# Tuning a minibinder against a Fis family regulatory protein

The starting design is a 63-residue minibinder that lays two helices against a Fis family regulatory protein from Jhaorihella thermophila, possibly a single domain of it. All structures and binding effects described here come from computation, and none has been measured.

Target sequence: MVELPVPPLSERPEDAVWLMEHLFDRLNPRRDRPLKHISRLAEQAVRAHDWPGGGRELRARLSRGLETAQGEMLLPTDLFPERIADGDRILTLAEAREQAERRQIVAALERTGGQIGQAVKLLKVSRTTLWEKMQKLGLSAGADQA

Starting binder: SIRIYKDDGLTVVEAVDENGNITLFLRQKEDEDIDDFIVDVLTELWNYAYAEVLQKVIEIIEQ

Backbone model:
């Protein structure tokens, strides 16, 4: 007999996306105005979330998002409204850009083991630009690795 | 393990642990929309199986 362990959704992010998509396909048509699809950004948020409540959390967030979503697609804020509402205000475009840039820089540094030369190639920016953005964002790398 | 069967024409899904105990029991209700039942099944089974297995569960329910 072979038994396979089944890890939490946080350790199986593609399964979390799979679950979201399958629940969406069955719940979305019940709306008066069904959405056309799940946005790519919402899929990324699903992959990144820890899912401490498992499938029940995912279903609850999806159901609430479908009740409140507007427009043509499900957005990350439809699933994770607390991530904006926990702040006192709506982010400016500059603030949103900085958050996105931080995320991409961290991902590039992780993928390259902190090698700035490789990270600039992935990010398609100059070395000077990356260094300036890292200083503004409080990030450090490269100095700690040969 | 996951067991799927018909009881009086309605679909039942069970999860059984290593000791033979039924840890999850889902029975389709009369007049329940099959999509609602599948949503419940997927919601409750995520701790028991990977997406590949859950896909097969859906296919069996929809037969």
């Amino acid at each position: 007999m072979v038994e396979l362990p089944v890890p939490p959704l946080s350790e199986r992010p593609e399964d979390a996306v799979w679950l979201m998509e399958h629940l969406f396909d069955r719940l979305n048509p019940r709306r008066d105005r069904p959405l056309k699809h799940i946005s790519r950004l919402a899929e990324q948020a699903v992959r990144a979330h820890d899912w401490p409540g498992g499938g029940r959390e995912l279903r609850a967030r999806l159901s609430r998002g479908l009740e409140t979503a507007q427009g043509e697609m499900l957005l990350p804020t439809d699933l994770f409204p607390e991530r904006i509402a926990d702040g006192d205000r709506i982010l400016t475009l500059a603030e949103a850009r900085e958050q996105a840039e931080r995320r991409q820089i961290v991902a590039a540094l992780e993928r390259t083991g902190g090698q700035i030369g490789q990270a600039v190639k992935l990010l398609k920016v100059s070395r000077t630009t990356l260094w300036e953005k890292m200083q503004k964002l409080g990030l450090s790398a490269g100095a700690d690795q040969a | 393990s996951i067991r799927i069967y018909k009881d009086d024409g309605l679909t039942v899904v069970e999860a059984v642990d290593e000791n033979g105990n039924i840890t999850l029991f889902l029975r389709q209700k009369e007049d329940e929309d099959i999509d609602d039942f599948i949503v419940d099944v997927l919601t409750e089974l995520w701790n028991y199986a990977y997406a590949e297995v859950l896909q097969k569960v859906i296919e069996i329910i929809e037969q």

On the binder's first helix, V39, L42 and W46 cover a hydrophobic patch that includes target L19, L23 and L27. Around them, binder D35, D36, D40 and E44 form salt bridges with target R26, R30, R59 and R56, respectively. A short loop passes target R12, and the second helix rests A51, L54, Q55 and I58 on target W18.

Each variant is compared with the baseline, the best design so far. Mutations always refer to the binder.

## The helices and the target's arginines

The first variant combines V39I, E44R, Y48K and E62S, and ranks far worse. No reliable bound arrangement emerges, so only the old contacts offer clues. The mutations remove the acids paired with target R56 and R26 and add positive charge near an arginine-rich surface, which suggests repulsion.

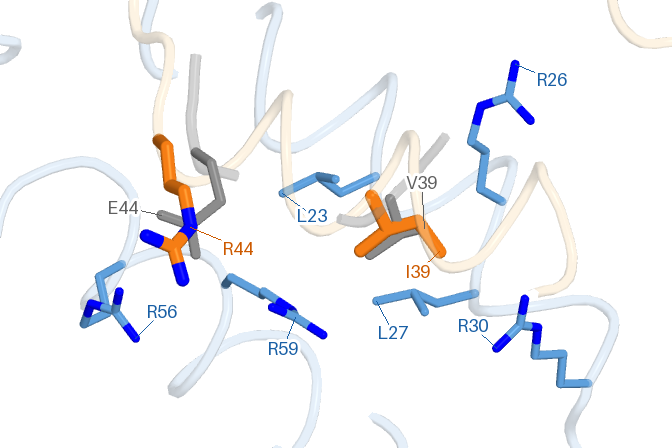
V39I and E44R, with old side chains in gray, new ones in orange, and target residues including L23, R56 and R59 in blue. Each close-up shows one of several predicted models, with close polar atoms joined by dashes; the description keeps to bonds found in a majority of the models.

D35R alone is predicted to destabilize the complex greatly. Binder D35 lies against target R26 in a salt bridge, and arginine would put like charges together there. The variant cannot be placed with confidence, but charge reversal is the likely cause.

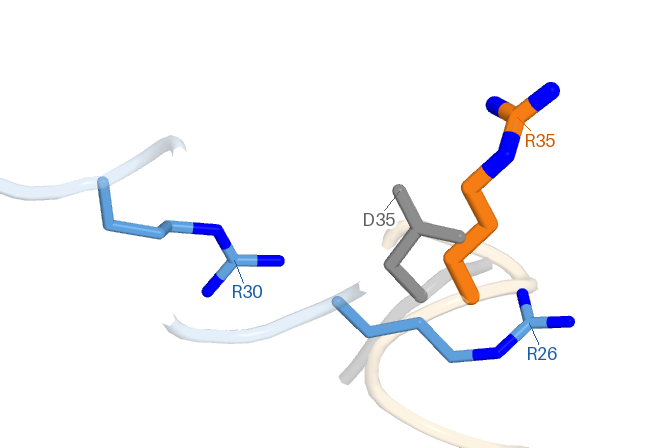
D35R near target R26 and R30, with the variant overlaid on the baseline's pose.

With T43Y, A49E, Y50E and A51Q, the design ranks far worse, and its placement is uncertain. In the baseline, T43 sits against target R56 and R59, Y50 against P7 and R12, and A51 against D15 and W18. Larger side chains at 43 and 51 may not fit, though no mutation is isolated.

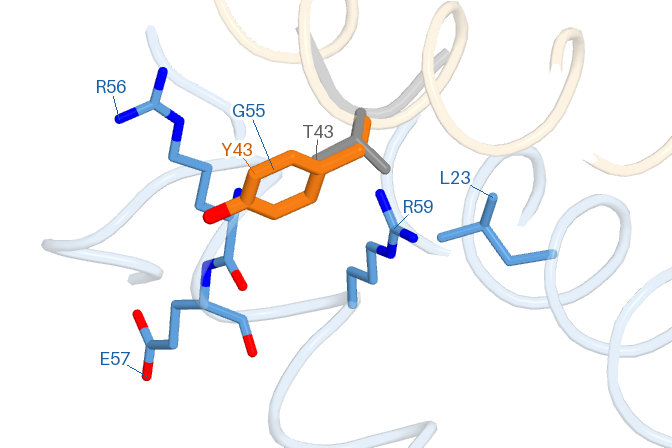
T43Y, superimposed on the baseline's pose, beside target G55, R56 and R59.

E18L, I38L, L42V and L54E together rank far worse, without a dependable model of the complex. Binder L42 originally contacts target W18 and L23, and L54 also meets W18. Shortening one leucine and replacing the other with an acid plausibly erodes this hydrophobic contact.

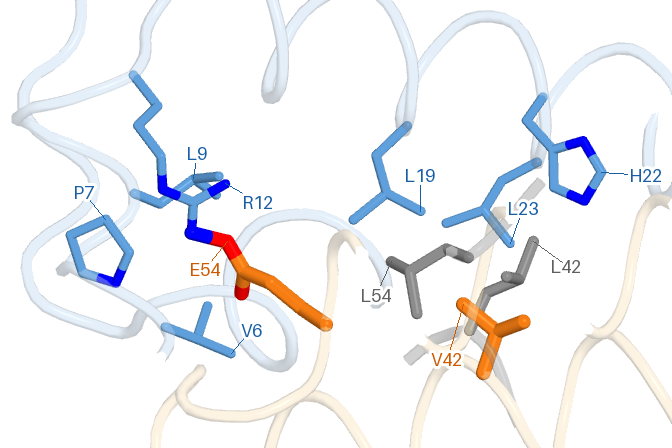
L42V and L54E among target residues including R12, L19, H22 and L23.

A large destabilization is predicted for D35E, D40Y, T43I and L54K. The new contacts are unresolved. D35E keeps its charge, but D40Y removes the partner of target R59, and L54K brings a charged group to the site facing target W18. Either could contribute.

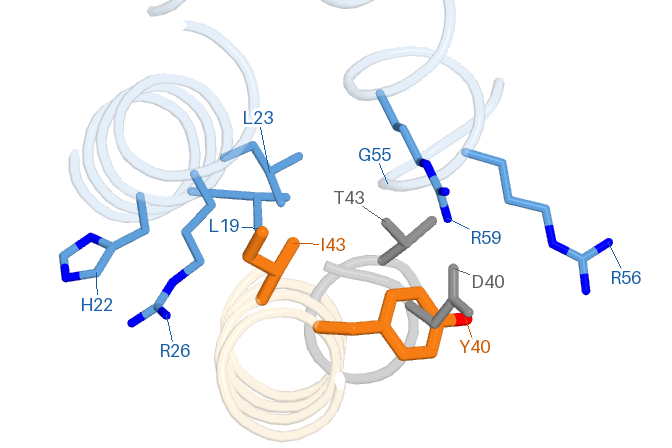
T43I and D40Y, overlaid on the baseline's pose, near target L23, R56 and R59.

The variant carrying D36Y, V39E, T43H and E44W ranks far worse and has no trustworthy bound position. It gives up the acids facing target R30 and R56. It also puts a carboxylate where V39 touches target L23 and L27, which is probably costly despite the nearby arginines. The starting design remains the baseline.

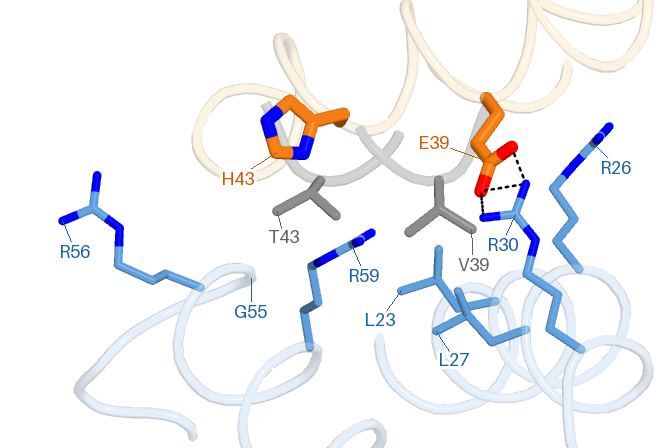
V39E and T43H with target L23, R26, L27 and R59.

## The turn between the helices and the periphery

T23I, W46F, Y50P and I60T are together predicted to stabilize the complex, and become the baseline. Binder F46 keeps the backbone hydrogen bond to target R12 and the packing against L19 and G55, while trading L9 and G54 for D15 and A16. The smaller ring may suit this hollow better.

Binder P50 retains target P7, lets go of R12 and may stiffen the turn. T60 now reaches target V2, and the unchanged N47 gains a hydrogen bond to the backbone of target G55, while I23 makes no lasting contact. The gain belongs to the four mutations as a group.

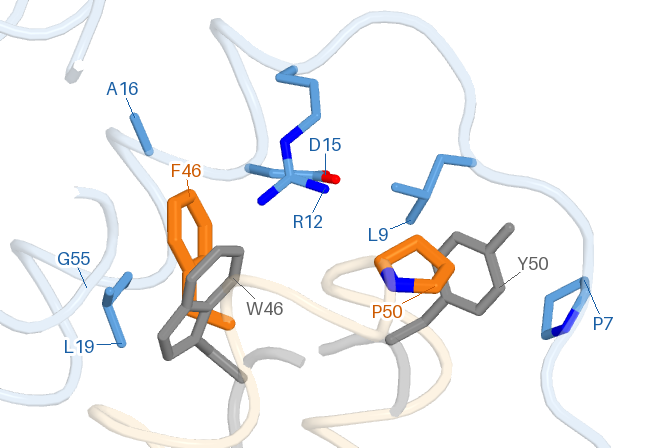
W46F and Y50P beside target P7, R12, D15, A16 and L19.

E62L ranks about the same and is not kept. The salt bridge from binder E62 to target R26 gives way to a glancing touch. This bridge seems dispensable, perhaps because binder D35 also pairs with that arginine.

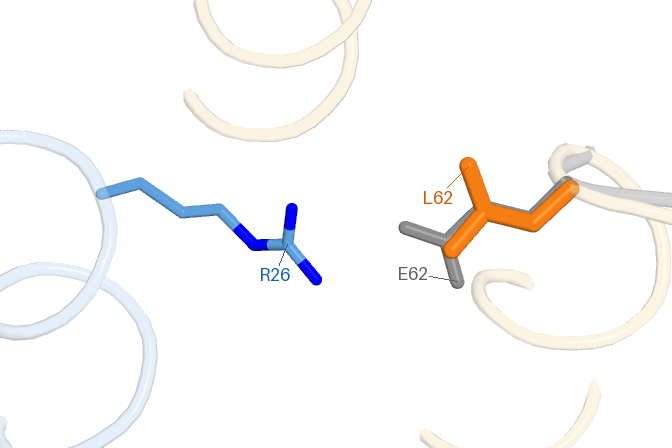
E62L next to target R26.

The combination of L26F, D31G, N47D and K56Q ranks better and is carried forward. Binder D47 preserves the hydrogen bond to target G55 and adds a negative charge that may suit this basic surface. Q56 settles against target L4, which the lysine only grazed. Binder F26 and G31 have no persistent target contact, so any effect of theirs is presumably indirect. Elsewhere, F46 picks up target G54, and Q55 gains a hydrogen bond to target W18.

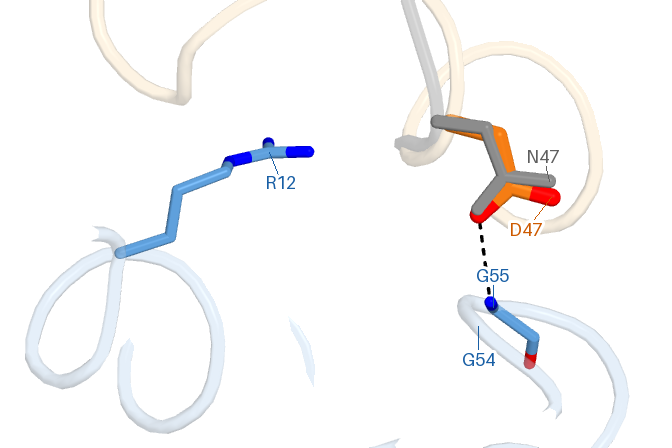
N47D with target R12, G54 and G55.

On its own, Q28K is predicted to stabilize the complex, and joins the baseline. Neither side chain at this binder loop position holds a contact with the target, so the contacts do not explain the gain.

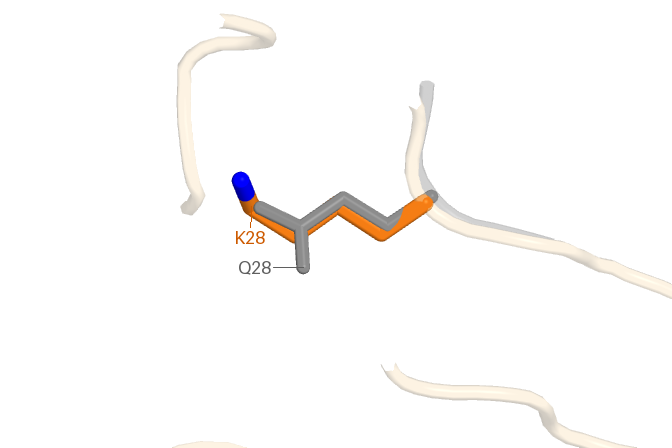
Q28K, with no target residue near enough to draw.

## The surface around target D15 and W18

I4F, Y5R, D36L and A51G rank far worse as a set. In the current baseline, the binder's first strand pairs with the target's N-terminal strand. F4 keeps its backbone bond to target V2 and adds packing, and R5 still meets target M1.

The likelier costs lie elsewhere. L36 cannot form the salt bridge to target R30, although binder D35 takes one up. G51 keeps the backbone bond to target D15 but loses alanine's packing on D15 and W18, and may loosen the helix. Nearby contacts with target V6 and L9 also disappear.

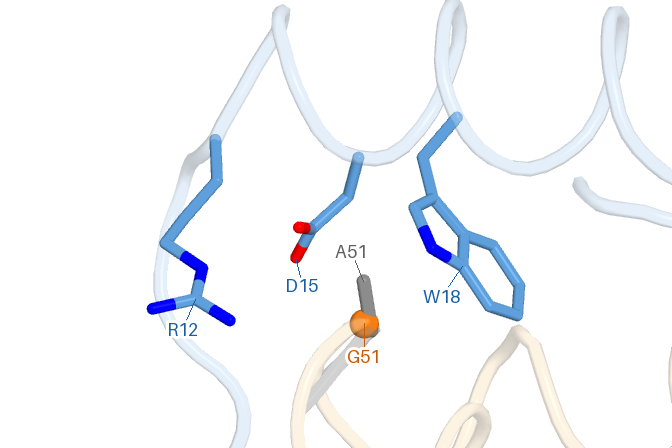
A51G beside target R12, D15 and W18.

Combining I4F, L42V, E44A and E62V is predicted to destabilize the complex severely. F4 again adds packing, but V42 falls short of target L23, A44 abandons R56, and V62 leaves R26. Since E62L was tolerated earlier, positions 42 and 44 are stronger suspects than 62. I4F, shared with the previous variant, cannot be cleared either.

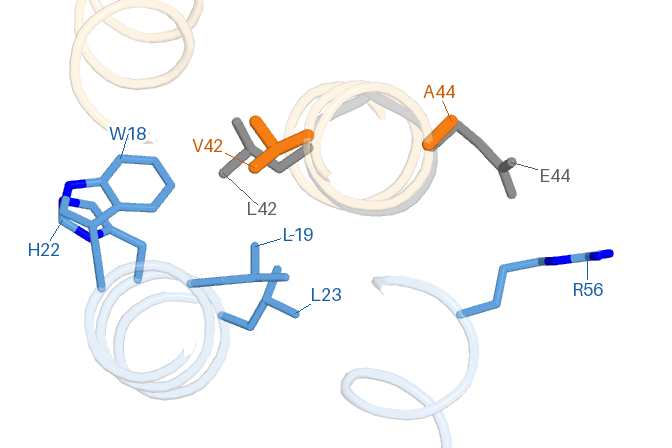
L42V and E44A with target W18, L19, L23 and R56.

A variant with D35F, F46Y, E52R and L54F ranks far worse. Y46 keeps the contacts of F46, F54 stays on target W18, and R52 gains contacts with target P7 and P8. However, F35 loses the salt bridge to target R26, V39 parts from target L27, and L42 from target W18 and L23. The new contacts apparently fail to offset a poorer fit along the first helix.

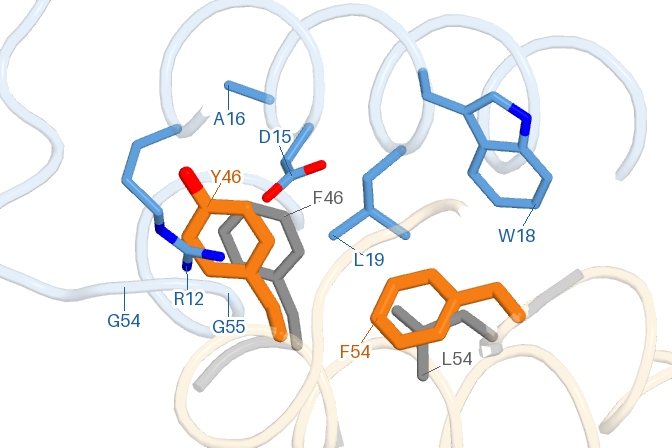
F46Y and L54F near target R12, D15, W18 and L19.

The single mutation A51P ranks worse. Proline still lies against target D15 and W18, but it has no amide hydrogen, and the backbone hydrogen bond to D15 is lost. Binder Q55 also leaves target W18, and L42 leaves target L19. Alanine probably suits this position because it offers both a backbone donor and a compact side chain.

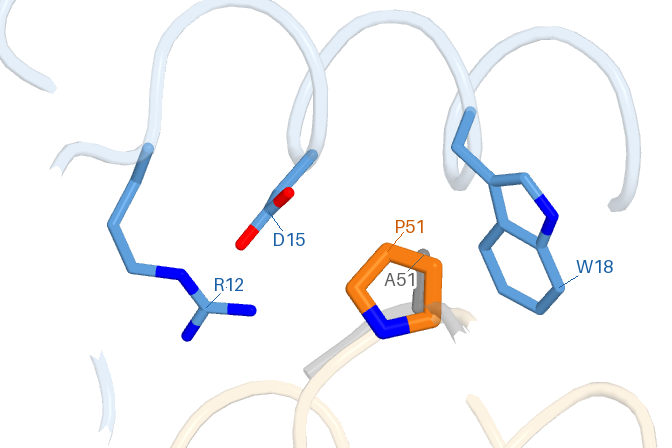
A51P with target R12, D15 and W18.

L54F by itself is predicted to destabilize the complex greatly. Both side chains contact target W18, but the surroundings shift. Binder L42 loses target L23, and A49 and V53 lose target V6, while new contacts form with target P7 and G55. The bulkier ring seems to nudge the binder out of position, and could be enough to account for the earlier variant containing it.

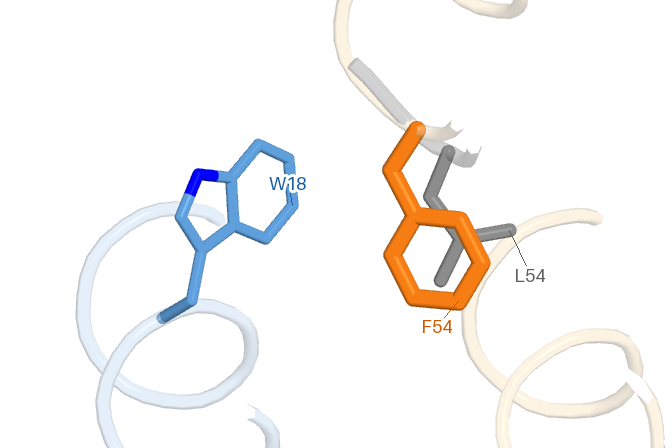
L54F against target W18.

## The target's N-terminal strand

I2A ranks far worse. Binder I2 makes a backbone hydrogen bond with target L4 and rests on V6, whereas alanine sustains neither contact. Binder A49, P50 and Q56 also lose target V6, L9 and L4, respectively. Alanine could make the same backbone bond, so the larger side chain probably holds the strand in place.

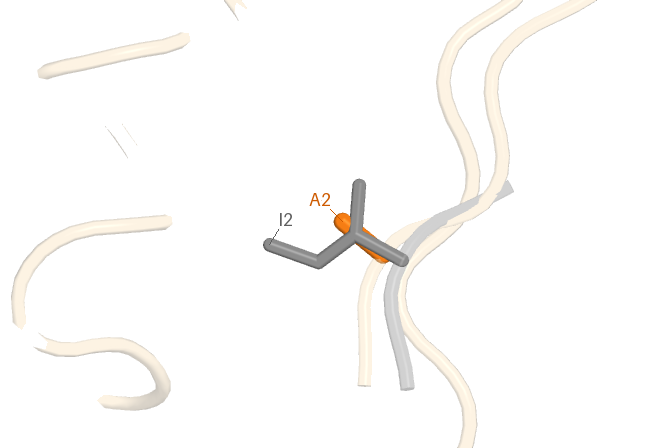
I2A, with the old binder overlaid on the new pose and no target residue near enough to draw.

## The whole interface

The best design carries T23I, L26F, Q28K, D31G, W46F, N47D, Y50P, K56Q and I60T, and ranks far better than the start, with a confidently predicted interface.

Final binder: SIRIYKDDGLTVVEAVDENGNIILFFRKKEGEDIDDFIVDVLTELFDYAPAEVLQQVIETIEQ

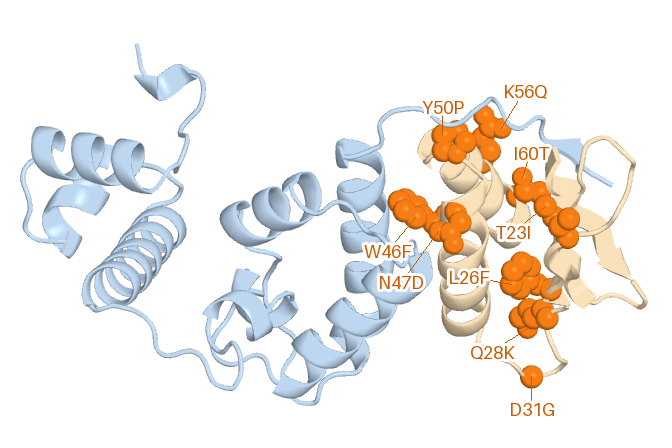
The final complex, with the target in pale blue, the binder in pale orange and the side chains that differ from the start as orange spheres.

The predictions favor a closely fitted hydrophobic center: binder V39 and L42 against target L23, F46 beside target A16 and L19, and A51 and L54 on target W18. Around it, they favor acids at binder 35, 36, 40 and 44, facing the target's arginines, while the acid at 62 appears optional. Binder I2 supports the pairing with the target's N-terminal strand. F46, P50, D47, Q56 and T60 are favored only as members of groups.

Single mutations show most clearly what to avoid: a positive charge at binder 35, proline at 51, a bulky ring at 54 and a side chain as small as alanine at 2. Added contacts are not enough for better predicted binding when they come at the expense of the central packing or the salt bridges beside it.